# Side-chain choices for an antibody Fv against a plasmid stabilization protein

The target is a bacterial plasmid stabilization protein: MKVKIDKSFEKDTKKVKDKKLLAKVADVIEQVQSSENNRGIKNLKKLKGSHNCYRIRVGEYRIGIIIEGEMVEFIRFLPRKNVYDQFP

The starting Fv, numbered sequentially along each chain: VH: QVQLVQSGAEVKKPGASVKVSCKASGYDFIIYHVHWVRQAPGQGLEWVGWILPFLDVAFYAQKFRGRVTMTRDTSISTAYMELSRLRSDDTAVYYCARLPYSRARNSTAYWGRGTLVTVSS VL: QAVLTQPPSVSGAPGQRVTISCTGSSSNIGGGNDVHWYQQLPGTAPKLLIYGNNNRASGVPDRFSGSKSGTSASLAITGLQAEDEADYYCQSLASGRSSKVFGGGTQLTVL

Predicted starting complex, target first:
Amino acid sequence: MKVKIDKSFEKDTKKVKDKKLLAKVADVIEQVQSSENNRGIKNLKKLKGSHNCYRIRVGEYRIGIIIEGEMVEFIRFLPRKNVYDQFP
Amino acid sequence: QVQLVQSGAEVKKPGASVKVSCKASGYDFIIYHVHWVRQAPGQGLEWVGWILPFLDVAFYAQKFRGRVTMTRDTSISTAYMELSRLRSDDTAVYYCARLPYSRARNSTAYWGRGTLVTVSS
Amino acid sequence: QAVLTQPPSVSGAPGQRVTISCTGSSSNIGGGNDVHWYQQLPGTAPKLLIYGNNNRASGVPDRFSGSKSGTSASLAITGLQAEDEADYYCQSLASGRSSKVFGGGTQLTVL
Repeated sequence: MKVKIDKSFEKDTKKVKDKKLLAKVADVIEQVQSSENNRGIKNLKKLKGSHNCYRIRVGEYRIGIIIEGEMVEFIRFLPRKNVYDQFP
Repeated sequence: QVQLVQSGAEVKKPGASVKVSCKASGYDFIIYHVHWVRQAPGQGLEWVGWILPFLDVAFYAQKFRGRVTMTRDTSISTAYMELSRLRSDDTAVYYCARLPYSRARNSTAYWGRGTLVTVSS
Repeated sequence: QAVLTQPPSVSGAPGQRVTISCTGSSSNIGGGNDVHWYQQLPGTAPKLLIYGNNNRASGVPDRFSGSKSGTSASLAITGLQAEDEADYYCQSLASGRSSKVFGGGTQLTVL
């Protein structure tokens, strides 16, 4: 699938100093790029009440994404506790 | 067409550092891992590490941690590998590459032509 | 360091079949990780031959095939030709899944 990086995602990831966590985020981006559709994306869950919004679990963090067709837009990278309040 | 164009051969003395460049074209540089792989004369391929340009995050093979630094300049689509405290056994061809994923569908690989780094006194 | 073990050399006559093994462990190949194969001609960069265990890269003849079983993978070359004389490398993930690992390489000689 095609990947697009939102500026908000870039800001969120810059706040993270844990290089091992960022390496896992890099692995997720690679996995999404190699997937044909949503079913190929690990740890994916659709968010209720939002159009085409999903999250991907990465340890205690969540990646907030929007999926439209073959395009996956990475929007937020937040602690588990914050994703439902701050994403979309 | 995807191309990975590497900097030219280098000759260094033991204890010095070397910085090899890899300019990418023909794809979206920031969203794909750039791998570095070396090959000593008459030897096999040895993975050094990767950088993901978007995140400016790198992961190094244990053997090279503390001596290797991978960086990039996204404005010119260029990745860099710097190896410090060079020894004679660091003499090798250093490749940059885009490698297949472990769950690769329609996956491919692109390799630079390599940069010979010679470490001699 | 995790290692994928390949025979140092194999040989065959033109028209014969050869196989090149790649033996790993439960932490790499046996952990469900895909195996990729590269051909390296003398003086050149490696070239992707097989990806995802058994898929031929673009332009690779169907006499090249790959397989994976348990903790091992295999590259088979049928109808061996003189231009197949090269070094062959397997590659997979290492422990921790962020690392890559290459096999030690196999020198194929065409007799």

Every structure and binding effect here is a computed judgment of a modelled interface, not a measurement.

## CDR-H1 and CDR-H2 along the target helix

Round 1 is VH I31Y, which on its own is predicted to strongly disfavor binding. VH I31 hydrogen-bonds to target Q33 through its backbone. Tyrosine has the same backbone, so its bulk may be the trouble, but the variant cannot be placed reliably enough to tell. The starting design remains the baseline.

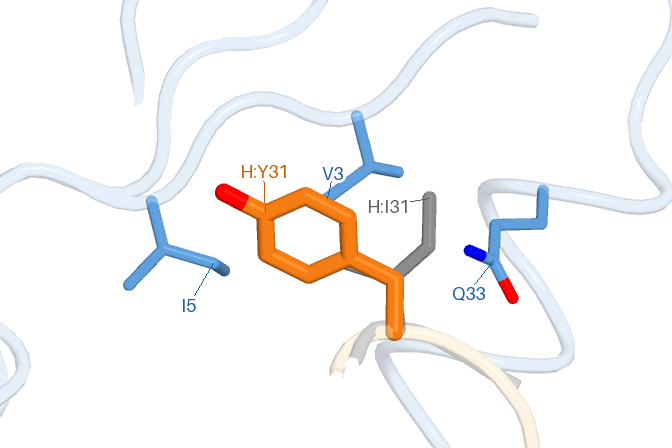
VH I31Y near target V3, I5 and Q33, with the old side chain gray, the new one orange and target residues blue. In every panel, a dashed line is a polar contact in that particular model; the text follows the consensus of the predictions, so the two can differ.

After VH L52W in round 2, the modelled interface is plausibly much less stable. VH L52 rests on target A26, whereas the tryptophan variant has no dependable docking. An alanine lets a partner come close to the helix, probably too close for an indole ring.

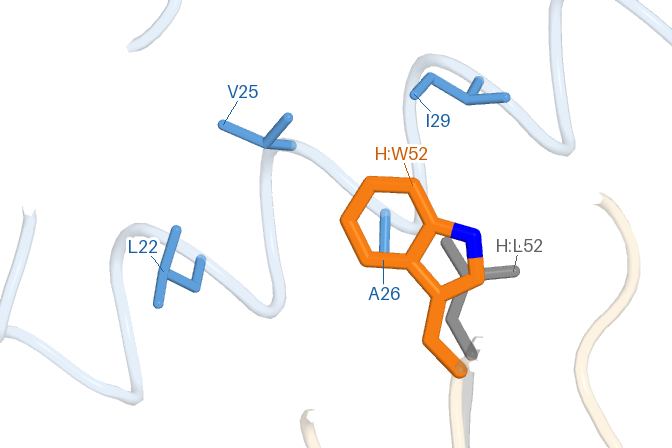
VH L52W beside target L22, V25, A26 and I29.

## CDR-L3 and a target loop

Checked in silico, round 3's VL R97E looks like a downgrade. VL R97 sits near the similarly charged target K42, so reversing the charge sounds helpful on paper. The variant's placement is uncertain, though, and the contacts don't explain the result.

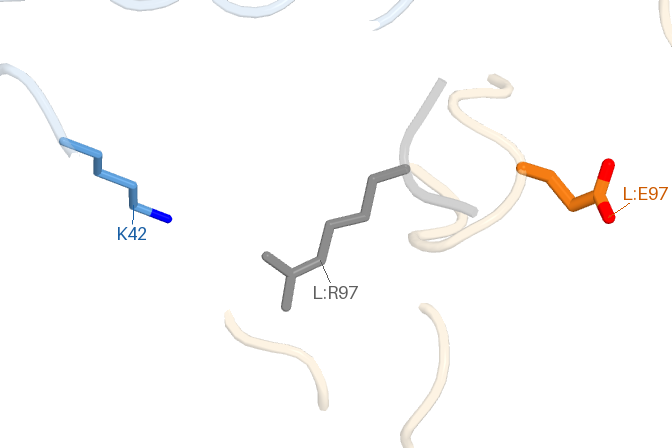
VL R97E near target K42, with the two designs superposed.

## The CDR-H2 loop

Round 4 scores VH F54N against the target: a large predicted loss in affinity. The phenylalanine lies against target I5, F9, E10 and I29, a mostly nonpolar patch where a strand meets the helices. No convincing complex emerges with asparagine, which is presumably too polar for it.

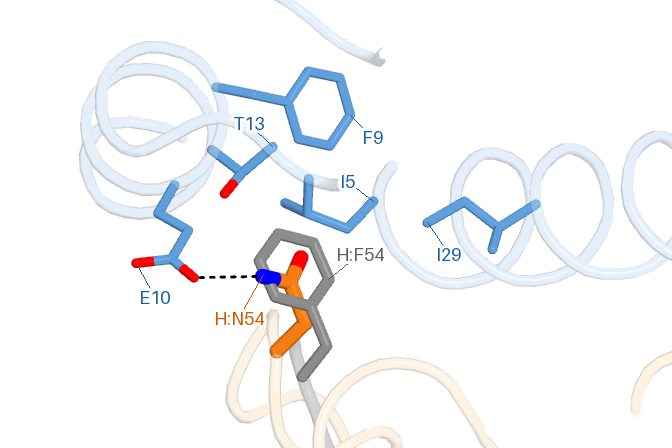
VH F54N among target I5, F9, E10, T13 and I29.

The model's output for VH L55F in round 5 is badly impaired binding. VH L55 nestles between helices, touching target T13, V25 and A26. The new contacts are unresolved, but a flat, rigid ring may not fit where a branched chain does.

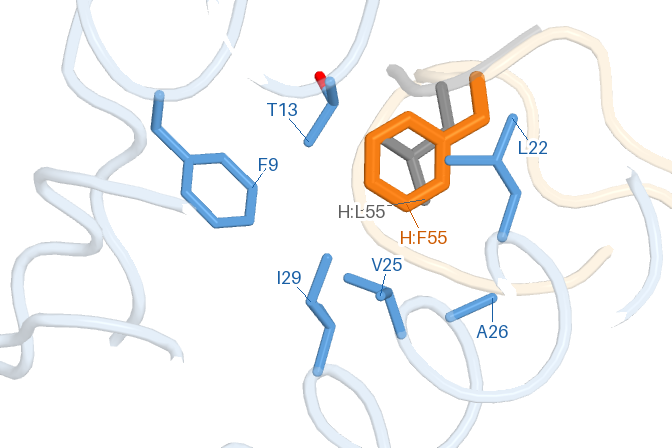
VH L55F with target F9, T13, L22, V25, A26 and I29.

Taken alone, VH V57W in round 6 appears to weigh heavily against predicted binding. Valine makes a compact hydrophobic contact with target L22. The much larger tryptophan leaves the docking in doubt, possibly by crowding the helix.

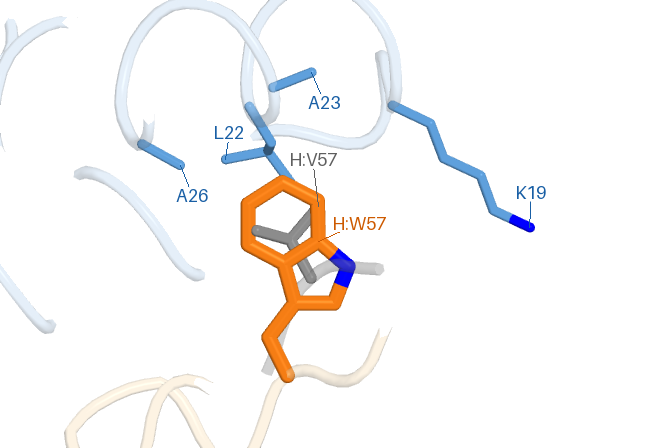
VH V57W facing target K19, L22, A23 and A26.

Round 7, VH L55E, leaves the interface far less stable in the prediction. No trustworthy arrangement replaces leucine's packing on target T13, V25 and A26. Burying a carboxylate there would likely cost hydration without supplying a counter-charge.

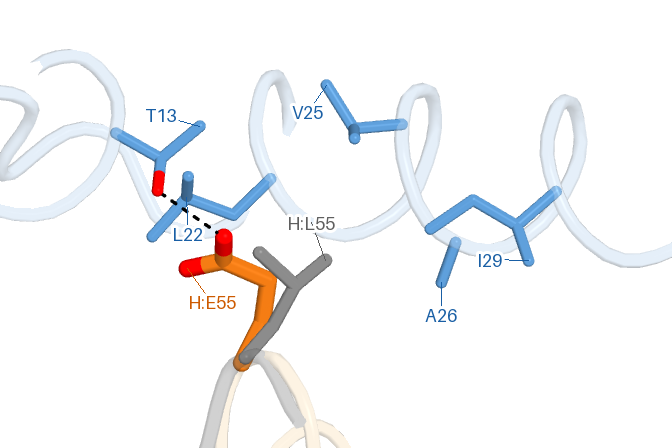
VH L55E beside target T13, L22, V25, A26 and I29.

Round 8 checks VH L55Y computationally, and it looks like a downgrade, though milder than phenylalanine or glutamate. Leucine's packing again gives way to an uncertain complex. Ring shape may be the problem, but the contacts can't say why tyrosine costs less.

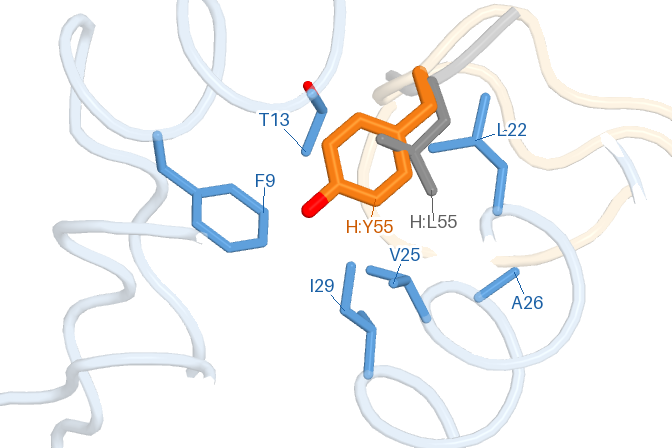
VH L55Y superposed near target F9, T13, L22, V25, A26 and I29.

## CDR-H3 at the end of the helix

Scored against the target in round 9, VH Y101L gives a large predicted gain in affinity. Tyrosine lies on target E30 and S34, while leucine lies on Q33 and S34. VH R103 also gains a backbone-to-backbone hydrogen bond with target S34, and VH V57 picks up target A23. The smaller side chain seems to let CDR-H3 settle against the helix end. This mutation is carried forward in the new baseline.

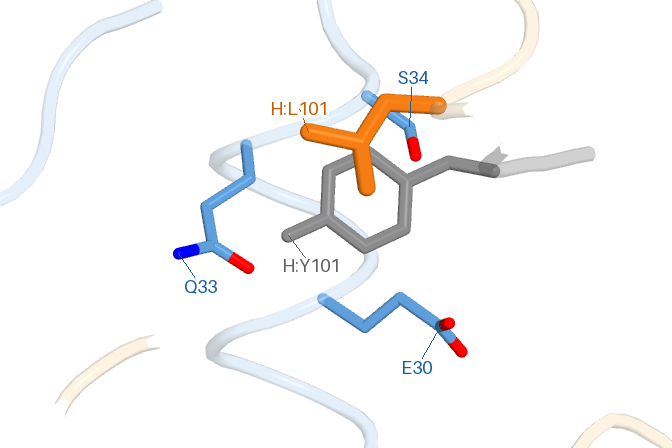
VH Y101L at target E30, Q33 and S34, with the two designs superposed.

## Around target E30

For VL K100I in round 10, the model reports severely impaired binding. The lysine forms a salt bridge with target E30, but isoleucine finds no lasting contact, and VL S98 loses its hydrogen bond to target D27. VH L101 now touches target E30, apparently a poor substitute for a complementary charge.

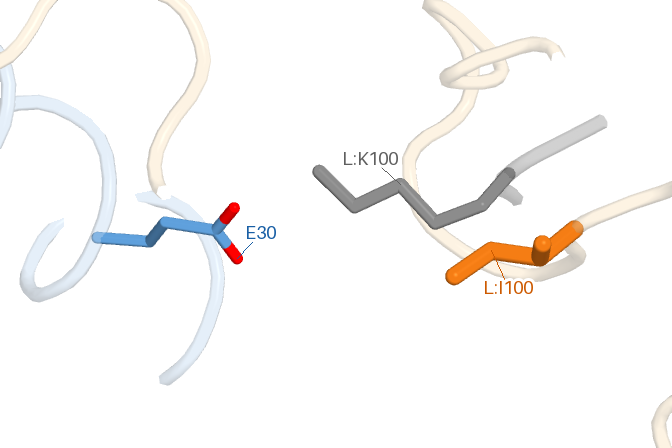
VL K100I opposite target E30.

By itself, round 11's VH H33N is predicted to disfavor binding. Histidine covers target A26 and E30, while asparagine only grazes E30, and the bond between VH R103 and target S34 disappears. The ring probably fills space that a shorter amide cannot.

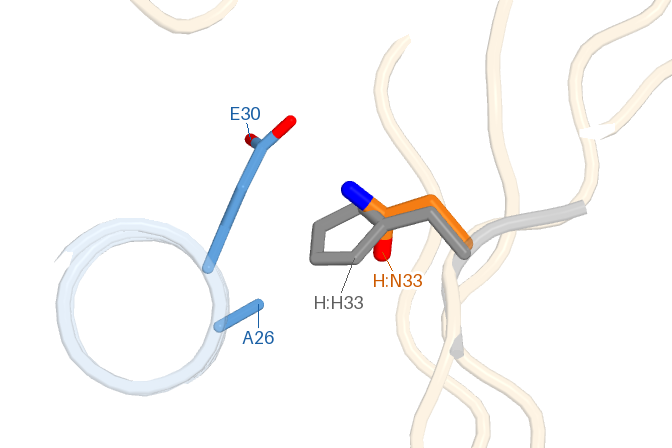
VH H33N next to target A26 and E30.

## Across CDR-H2 and CDR-H3

With VH F54G in round 12, the computed interface is plausibly less stable. In this baseline, VH F54 contacts target I5, F9 and I29; glycine merely brushes target E10. Other residues adjust: VH I31 reaches target I5, VH L55 reaches target F9, and VH F59 reaches target A23. However, VH L55 leaves target V25 and A26, and VH V57 leaves target A23. Covering the vacancy seems to cost packing elsewhere.

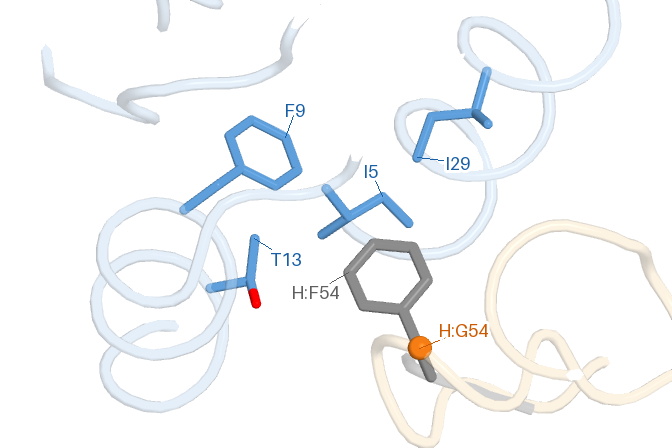
VH F54G with target I5, F9, T13 and I29.

In silico, round 13's VH R103E looks like a major downgrade. The main-chain hydrogen bond to target S34 dwindles to a faint touch. Glutamate could make the same bond in principle, so the side chain may influence how the loop sits, perhaps because target E30 and E36 make this region acidic.

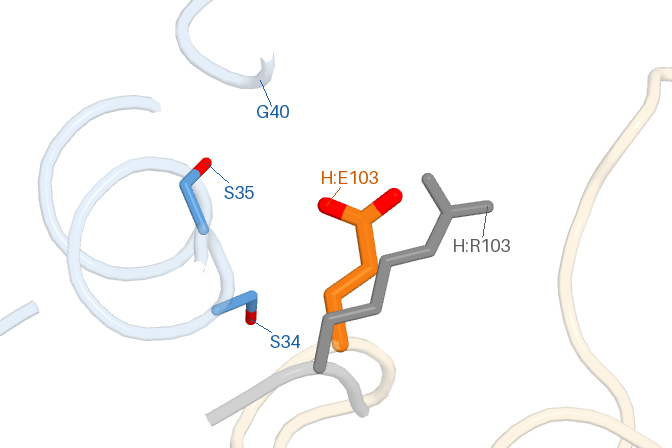
VH R103E near target S34, S35 and G40.

Round 14's variant, VH L55M, scores as a large loss in predicted affinity. Methionine keeps leucine's partners, target T13, V25 and A26. The losses are farther away: VH H33 no longer packs against target E30, and both the VH L101 packing and the VH R103 bond at target S34 go. A different shape here may tilt the whole Fv.

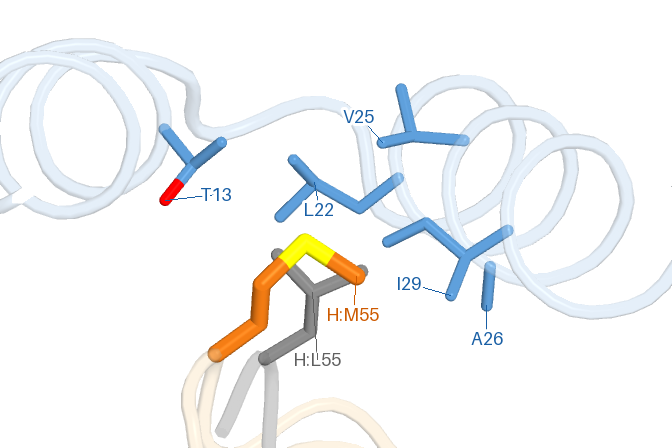
VH L55M among target T13, L22, V25, A26 and I29.

The model returns greatly impaired binding for VH A104K in round 15. Alanine only skims target Q33 and S34. Lysine does pack against S34, and VH L101 adds target E30, but VH R103 loses its bond to target S34 and ends up near the positive target K42. The added length probably displaces the loop.

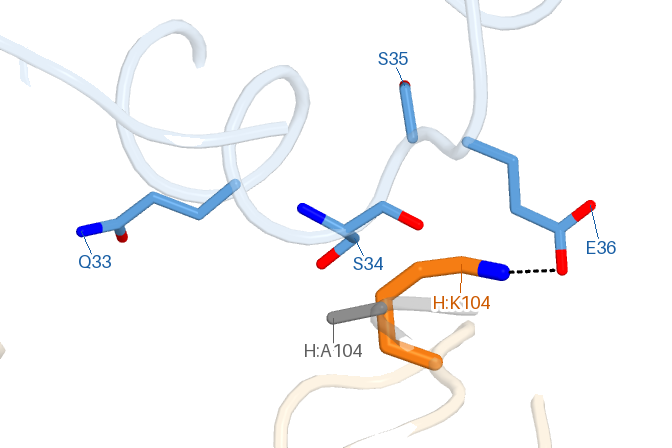
VH A104K alongside target Q33, S34, S35 and E36.

Taken on its own, VH F54L in round 16 appears to favor binding in the model. Phenylalanine's contacts with target I5, F9 and I29 become leucine's with I5 and E10, and VH D56 gains a backbone hydrogen bond to target K19. Leucine may preserve enough nonpolar packing while letting the loop sit closer. The mutation joins the baseline.

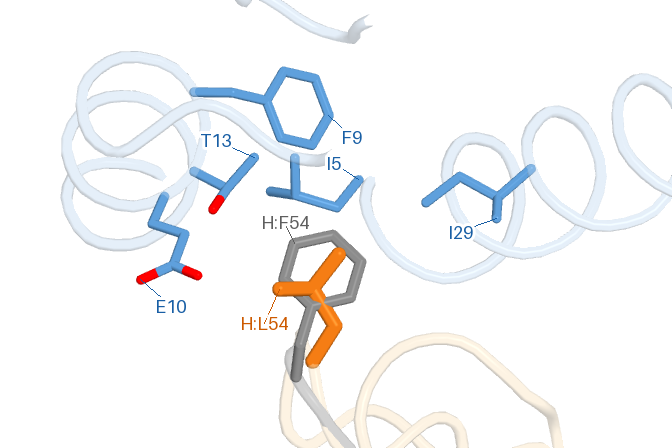
VH F54L against target I5, F9, E10, T13 and I29.

## The whole interface

The best design of the series carries VH F54L/Y101L and ranks far above the start, with a confidently predicted interface.

Its sequence: VH: QVQLVQSGAEVKKPGASVKVSCKASGYDFIIYHVHWVRQAPGQGLEWVGWILPLLDVAFYAQKFRGRVTMTRDTSISTAYMELSRLRSDDTAVYYCARLPLSRARNSTAYWGRGTLVTVSS VL: QAVLTQPPSVSGAPGQRVTISCTGSSSNIGGGNDVHWYQQLPGTAPKLLIYGNNNRASGVPDRFSGSKSGTSASLAITGLQAEDEADYYCQSLASGRSSKVFGGGTQLTVL

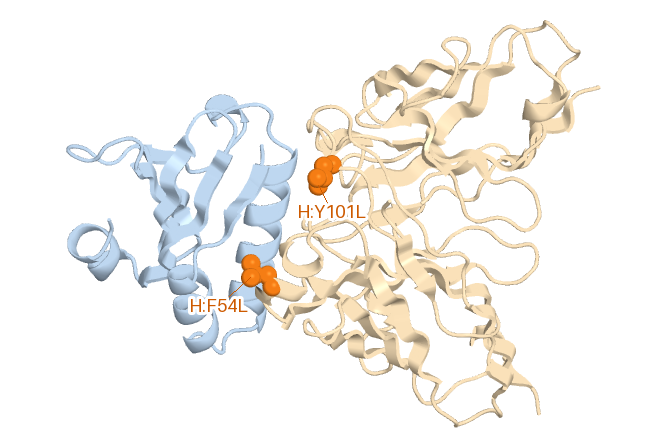
The final complex, with the target pale blue, the binder pale orange and the VH F54L/Y101L side chains as orange spheres.

The predictions favor compact hydrophobic side chains against this target's helices: leucine at VH 52, 54 and 55 and valine at VH 57, alongside VH W50 on target A23 and A26. VH 55 looks especially shape-sensitive, since even methionine fares poorly. VH 54 does better with leucine than phenylalanine, but suffers with glycine or asparagine.

Toward the helix end, they favor leucine at VH 101 and keeping VH R103 and A104, whose backbones both bond to target S34 in the final model. VH I31 and Y32 hold target Q33, and VH R105 forms a salt bridge with target E70. Target E30 is best served by the ring of VH H33 and the positive charge of VL K100, with VL S98 bonding to target D27 nearby.

The predictions argue against larger aromatics at VH 31, 52, 55 and 57, lysine at VH 104, and glutamate at VH 55, VH 103 or VL 97, even where a nearby target lysine makes a charge swap look attractive.